Designing a nanobody against thioredoxin

The nanobody covers a patch of thioredoxin where a short helix meets neighbouring loops. Methionine and isoleucine side chains make much of this surface hydrophobic, while threonines, glutamates and exposed loop backbone offer polar partners.

Target sequence: MKIKILGTGCPNCKVLEKNTKDAVEELKIKAEIEKVTDITKIMEYGIMSIPALVIDEKVVSYGKVLSSNEIKKLLK

Starting nanobody: EVQLVESGGGLVQAGGSLRLFCAASGFTSSNYATAWLRQAPGKRREWVALIENEKDIEYADSVKDRFTISRDNAKNTVSLQMNSLKPEDTAIYFCARYESDDQLLWGQGTQVTVSS

All structures and binding effects described here are computed, and none is measured. Numbering runs sequentially along each chain, without an antibody scheme, and residues belong to the binder unless marked as the target's.

At the start, A35 in CDR1, A96 and L104 in CDR3, and framework residues L37 and W106 surround target M43. Framework W47 lies against target T40 and E44, and R44 forms a salt bridge with target E57. In CDR3, the backbones of D102 and L104 hydrogen-bond to those of target I50 and M48, respectively. Each variant is made from and compared with the incumbent, the best design so far.

Problem: What does D102I+Q103I do in CDR3?

Solution: It ranks worse. D102 rests against target C10 and I50, whereas I102 only grazes target S49 and I50 and loses the backbone bond. Position 103 stays marginal. Y98's hydrogen bond to target T8 also goes, as does packing by L50 and A96, suggesting that the binder shifts.

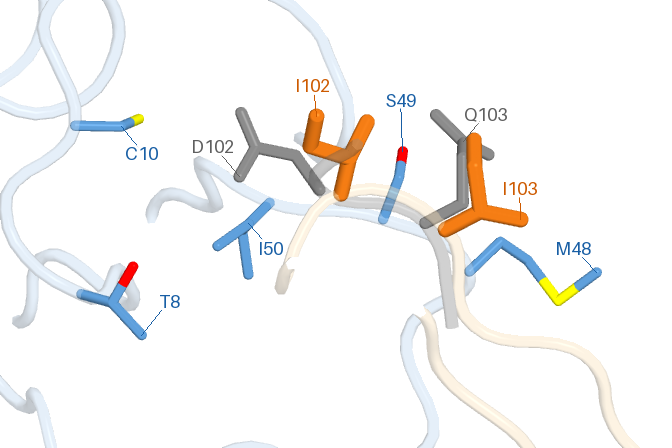
D102I+Q103I near target C10, S49 and I50, with old side chains gray, new ones orange and target residues blue. In every panel, a dashed line is a polar contact in that particular model; the description keeps to bonds found in a majority of the models.

Problem: How does A35P+D102G, spanning CDR1 and CDR3, fare?

Solution: It is predicted to impair binding greatly. The mutations replace the alanine against target M43 and remove the side chain beside target C10. No reliable complex emerges, but proline, which lacks a backbone NH, may disturb the strand carrying position 35.

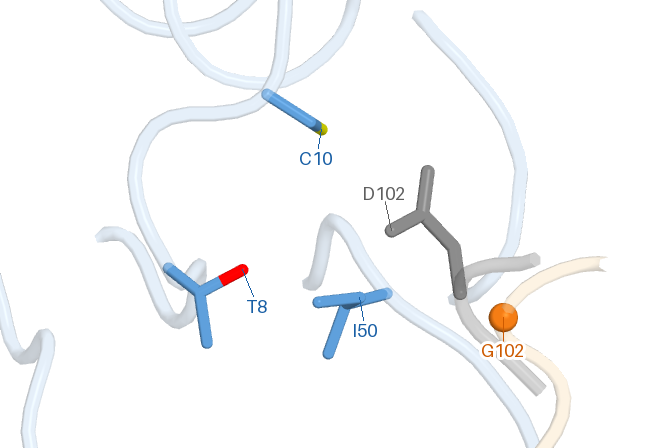
D102G overlaid on the incumbent's pose, near target T8, C10 and I50.

Problem: What happens when D102S+L104A shortens two CDR3 side chains?

Solution: The variant ranks far worse, and its placement is uncertain. L104 lies against target M43, I47 and M48, a hydrophobic surface that alanine probably cannot cover, although the serine may share the blame.

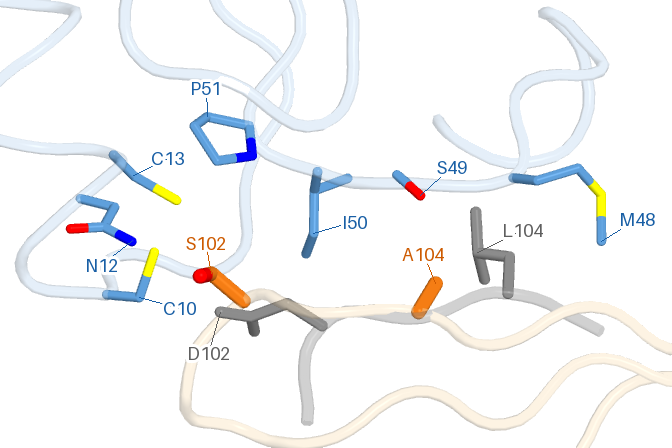
D102S+L104A with target C10, M48, S49 and I50.

Problem: How does Y98R+D102T in CDR3 compare?

Solution: It ranks about the same, so the starting design stays. Arginine keeps tyrosine's hydrogen bond to target T8 and packs there instead of on target I39. T102 gives up aspartate's packing but retains the backbone bond to target I50. Preserving these bonds may be why so little changes.

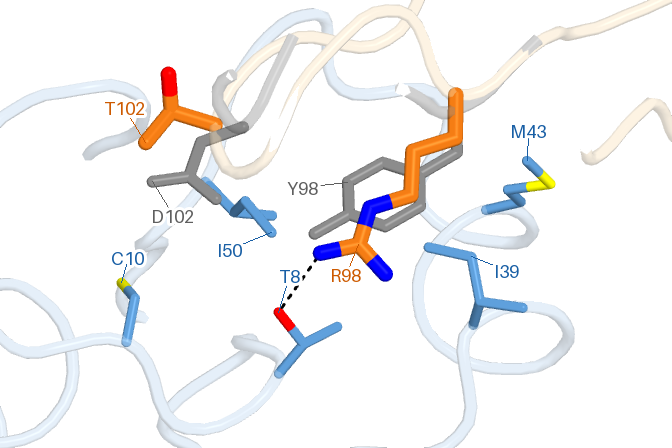
Y98R+D102T beside target T8, C10, I39 and I50.

Problem: What comes of D102G+L104I in the same loop?

Solution: The pair is predicted to improve binding and becomes the incumbent. G102 sheds the packing on target C10 and I50, yet both positions keep their backbone bonds. I104 holds target I47 and M48 but leaves target M43, which Y98 now touches. The aspartate side chain seems dispensable, though neither mutation can be credited alone.

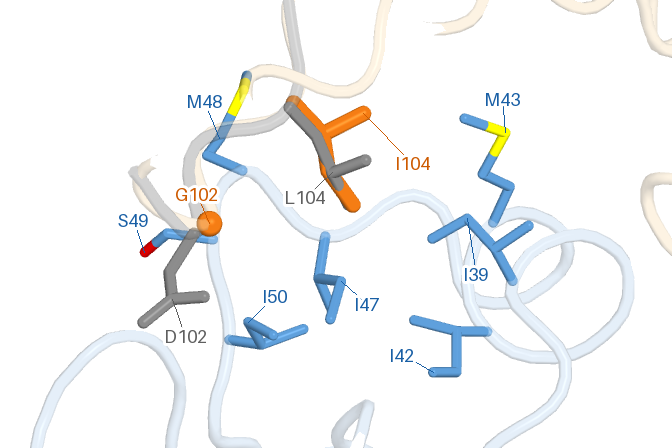
D102G+L104I with target M43, I47, M48 and I50.

Problem: What if L50P+I104L puts proline in CDR2 and restores leucine in CDR3?

Solution: Predicted binding is sharply impaired, with no dependable pose. In the incumbent, L50 meets target I39 and T40, and I104 meets target I47 and M48. Since the starting design docks with L104, strand distortion by proline is a plausible contributor.

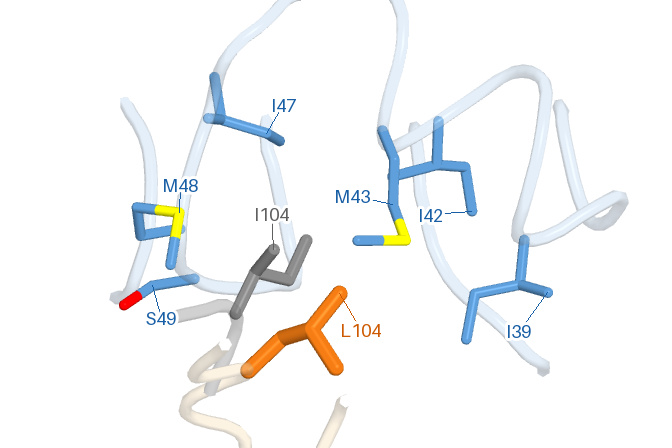
I104L among target M43, I47 and M48.

Problem: How does D101Y+Q103R, on either side of G102, rank?

Solution: It ranks better, and both mutations join the incumbent. Position 101 has no lasting target contact before or after, and R103, like the glutamine, only brushes target M48 and S49. Packing on target M43 passes from Y98 to I104. The mutated residues' own contacts do not explain the gain, which might reflect loop shape or charge.

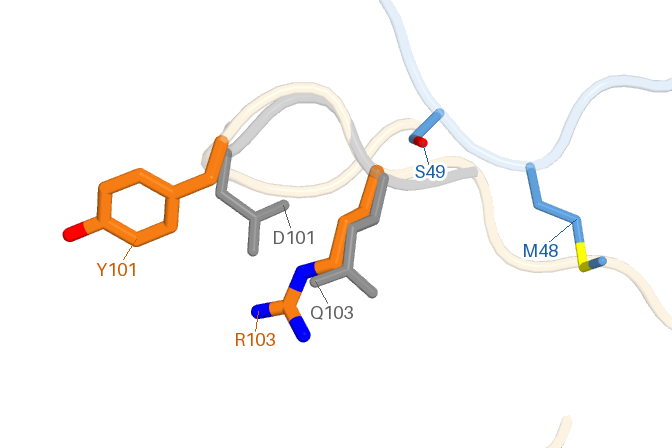
D101Y+Q103R with target M48 and S49.

Problem: What is the effect of L50Y+I104L, in CDR2 and CDR3?

Solution: This variant ranks far worse and cannot be placed with confidence. Tyrosine may be too bulky where L50 meets target T40, and leucine may alter the fit that I104 has against target M43 and M48.

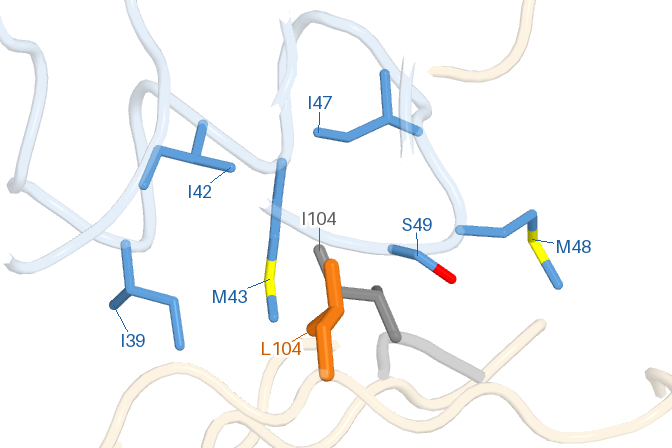
I104L beside target I39, M43 and M48.

Problem: What does moving the CDR3 glycine along, with G102A+R103G, do?

Solution: A large impairment is predicted, and no pose is trustworthy. G102 bonds to target I50 through its backbone, and R103 only skims target M48 and S49. With so little side-chain contact at stake, altered loop conformation is a likelier cause than lost packing.

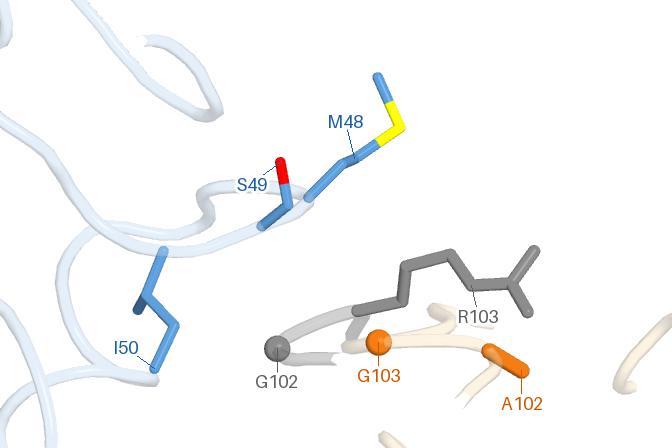
G102A+R103G superimposed on the incumbent's pose, by target M48, S49 and I50.

Problem: Where does A35P+G102R land?

Solution: It ranks far below the incumbent, without a settled pose. Proline again replaces the alanine against target M43, while arginine adds bulk and restricts the backbone that bonds to target I50. Either could be responsible.

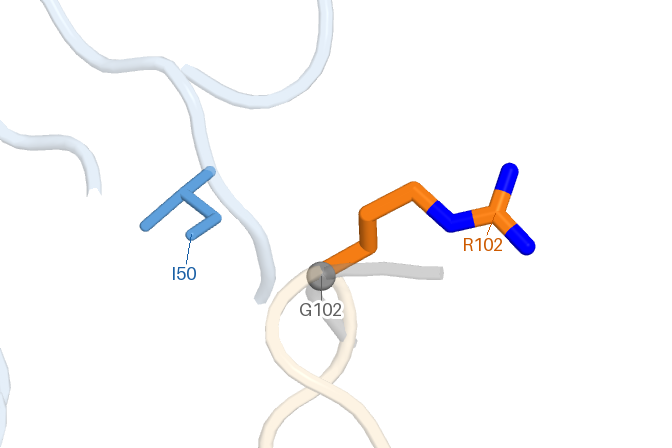
G102R next to target I50.

Problem: How does CDR3 respond to R103Y+I104T?

Solution: Binding is predicted to be much impaired, and the new contacts are uncertain. R103 is peripheral, but I104 sits against target M43 and M48. Threonine keeps isoleucine's branching while being shorter and polar, probably a poor match for the methionines.

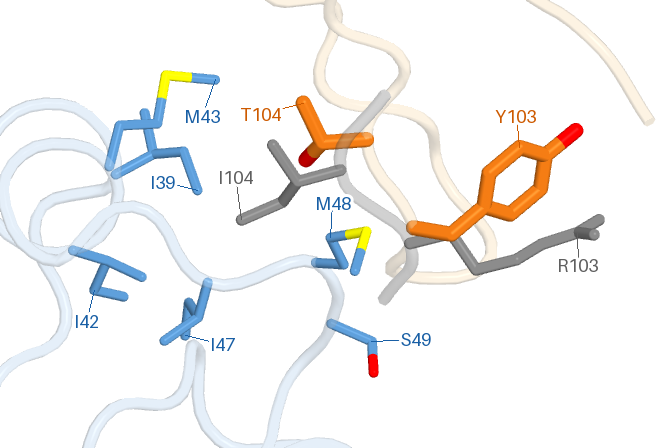
R103Y+I104T laid over the incumbent's pose, with target M43, M48 and S49.

Problem: And R103Q+I104T, which returns position 103 to glutamine?

Solution: It too ranks far worse, with no convincing complex. Earlier incumbents accommodate Q103, so suspicion falls more heavily on threonine replacing the hydrophobic contact with target M43 and M48, although that mutation is not tested alone.

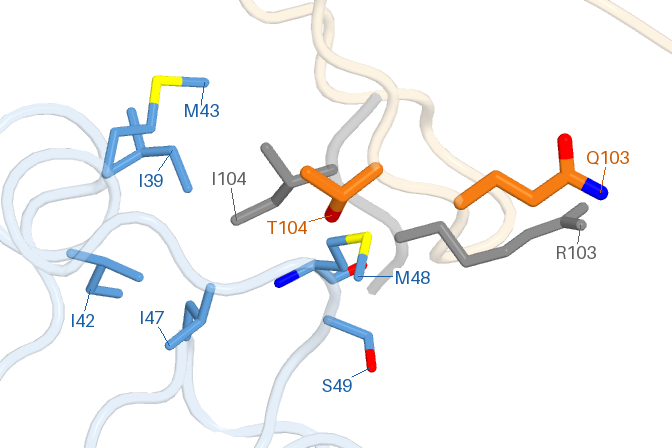
R103Q+I104T overlaid on the incumbent's pose, near target M43, M48 and S49.

Problem: What follows from A35L+R97Y, in CDR1 and at the base of CDR3?

Solution: The ranking is far worse. L35 reaches target T40 as well as M43, and I104 and W106 gain packing on the target loop. However, A96 loses target M43, and Y97 lacks arginine's faint contact with it. The larger leucine may crowd the methionine; added contacts need not mean a better fit.

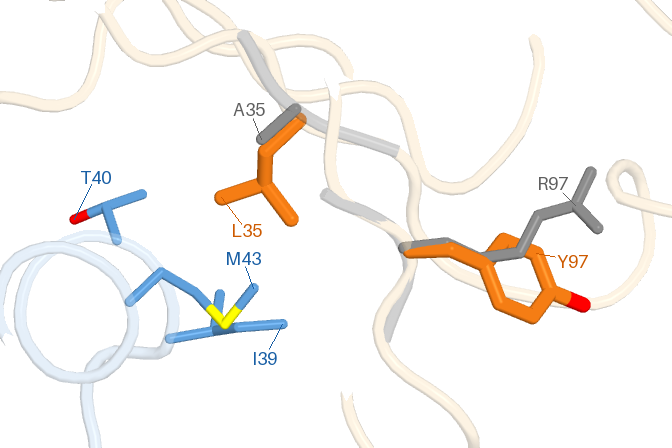
A35L+R97Y with target I39, T40 and M43.

Problem: How does Y98R+R103M in CDR3 turn out?

Solution: It is predicted to impair binding severely, leaving the pose unresolved. Y98 hydrogen-bonds to target T8 and lies against target I39 and I50, while R103 makes only glancing contact. Because R98 is tolerated in the earlier Y98R+D102T, the cause may be M103 or the changed loop around it.

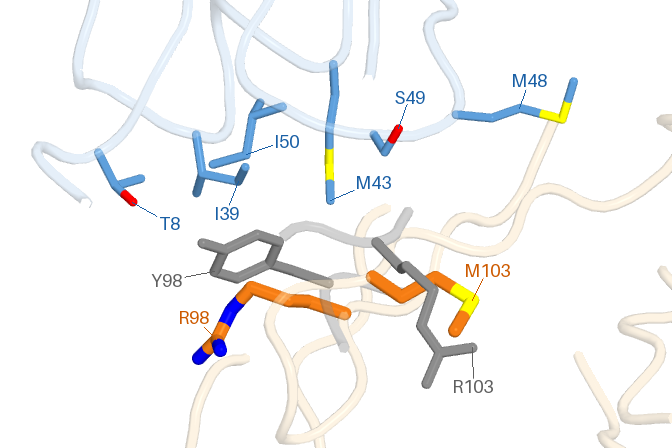
Y98R+R103M set onto the incumbent's pose, with target T8, I39, M48 and I50.

Problem: What does Y98F+G102N change?

Solution: The variant ranks worse. Lacking the hydroxyl, F98 loses the hydrogen bond to target T8, though it keeps target I39 and I50 and adds target M43. N102 retains the backbone bond to target I50 and packs there too, and L50 gains target I39. The extra packing apparently cannot offset losing the hydroxyl, glycine's flexibility, or both.

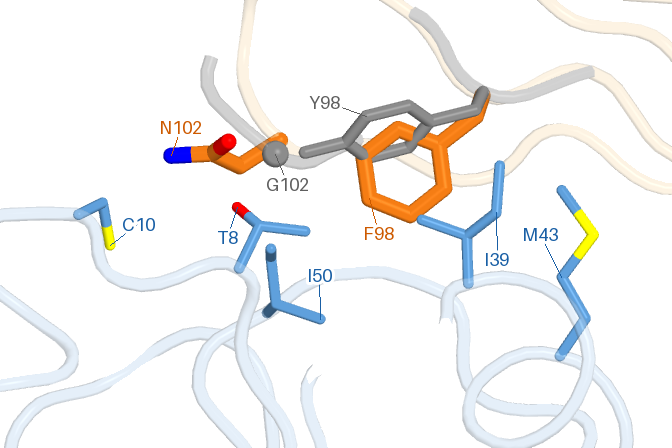
Y98F+G102N near target T8, I39, M43 and I50.

Problem: What is predicted for Y98L+I104T in CDR3?

Solution: Modelled binding is greatly impaired, and no reliable arrangement is found. Leucine cannot reproduce tyrosine's hydrogen bond to target T8, and threonine offers target M43 and M48 less hydrophobic surface, so both may contribute.

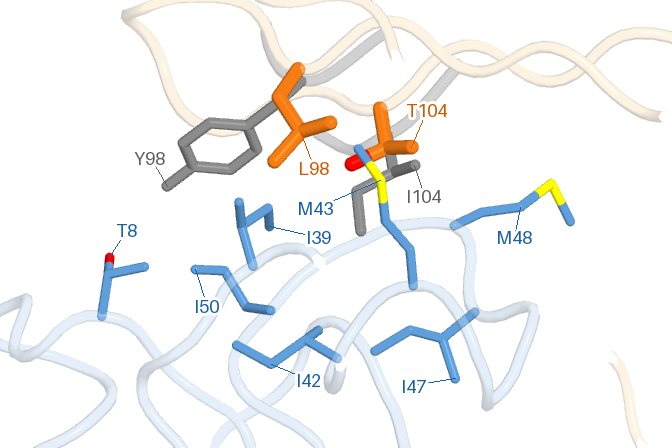
Y98L+I104T superimposed on the incumbent's pose, beside target T8, I39, M43 and M48.

Problem: What happens when A96D+G102E adds acidic residues to CDR3?

Solution: It ranks far worse, with its position on the target in doubt. A96 touches target M43, where burying a charge would probably be costly. Glutamate also replaces the flexible glycine that bonds to target I50.

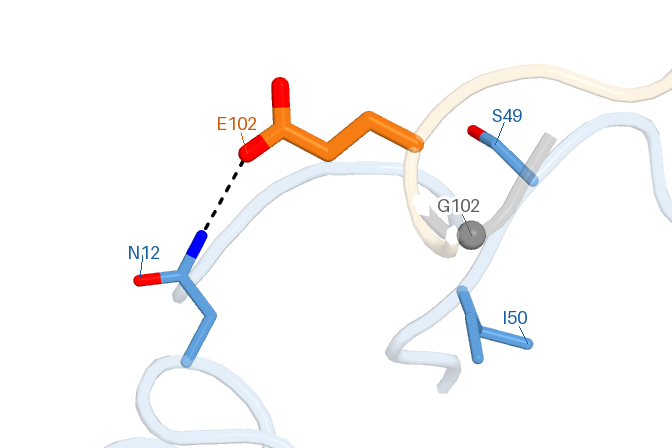
G102E with target N12, S49 and I50.

Problem: How does A96T+I104L in CDR3 compare with the incumbent?

Solution: Its rank is far worse. Both positions still touch target M43, and L104 keeps the packing and backbone bond with target M48 while adding target I47. Elsewhere, L50 loses target T40. These contacts hardly explain so large a drop, though a larger residue at 96 or different branching at 104 could shift the binder.

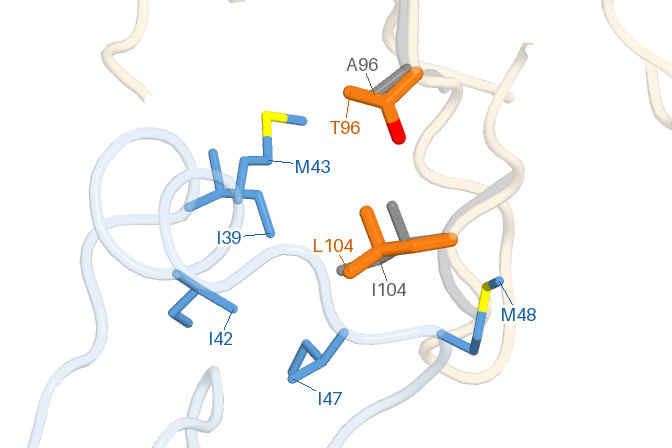
A96T+I104L among target M43, I47 and M48.

The best design overall carries D101Y+D102G+Q103R+L104I. It ranks far better than the start, and its predicted interface is moderately confident.

Final nanobody: EVQLVESGGGLVQAGGSLRLFCAASGFTSSNYATAWLRQAPGKRREWVALIENEKDIEYADSVKDRFTISRDNAKNTVSLQMNSLKPEDTAIYFCARYESYGRILWGQGTQVTVSS

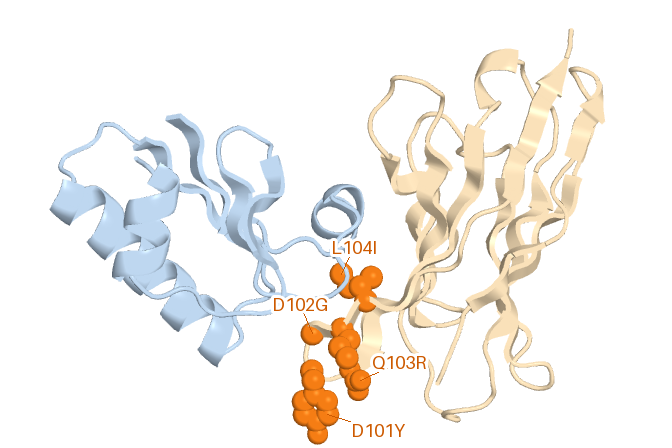
The whole final complex, with thioredoxin pale blue, the nanobody pale orange and side chains that differ from the start as orange spheres.

The predictions favor a close hydrophobic fit around target M43, with small alanines at 35 and 96, isoleucine at 104, and framework L37 and W106. W47 and L50 cover target T40, and R44 pairs with target E57, although the framework contacts are never varied. In CDR3, they favor tyrosine at 98, whose ring packs while its hydroxyl reaches target T8, and backbone hydrogen bonds from G102 and I104 to target I50 and M48. Y101 and R103 are favored together despite little direct contact.

Since the mutations all come in pairs, single-position preferences remain inferences. With that caution, the predictions argue against proline or extra bulk at 35 and 50, larger or charged residues at 96, losing the hydrogen bond from 98, replacing glycine at 102, and putting alanine, threonine or even leucine at 104.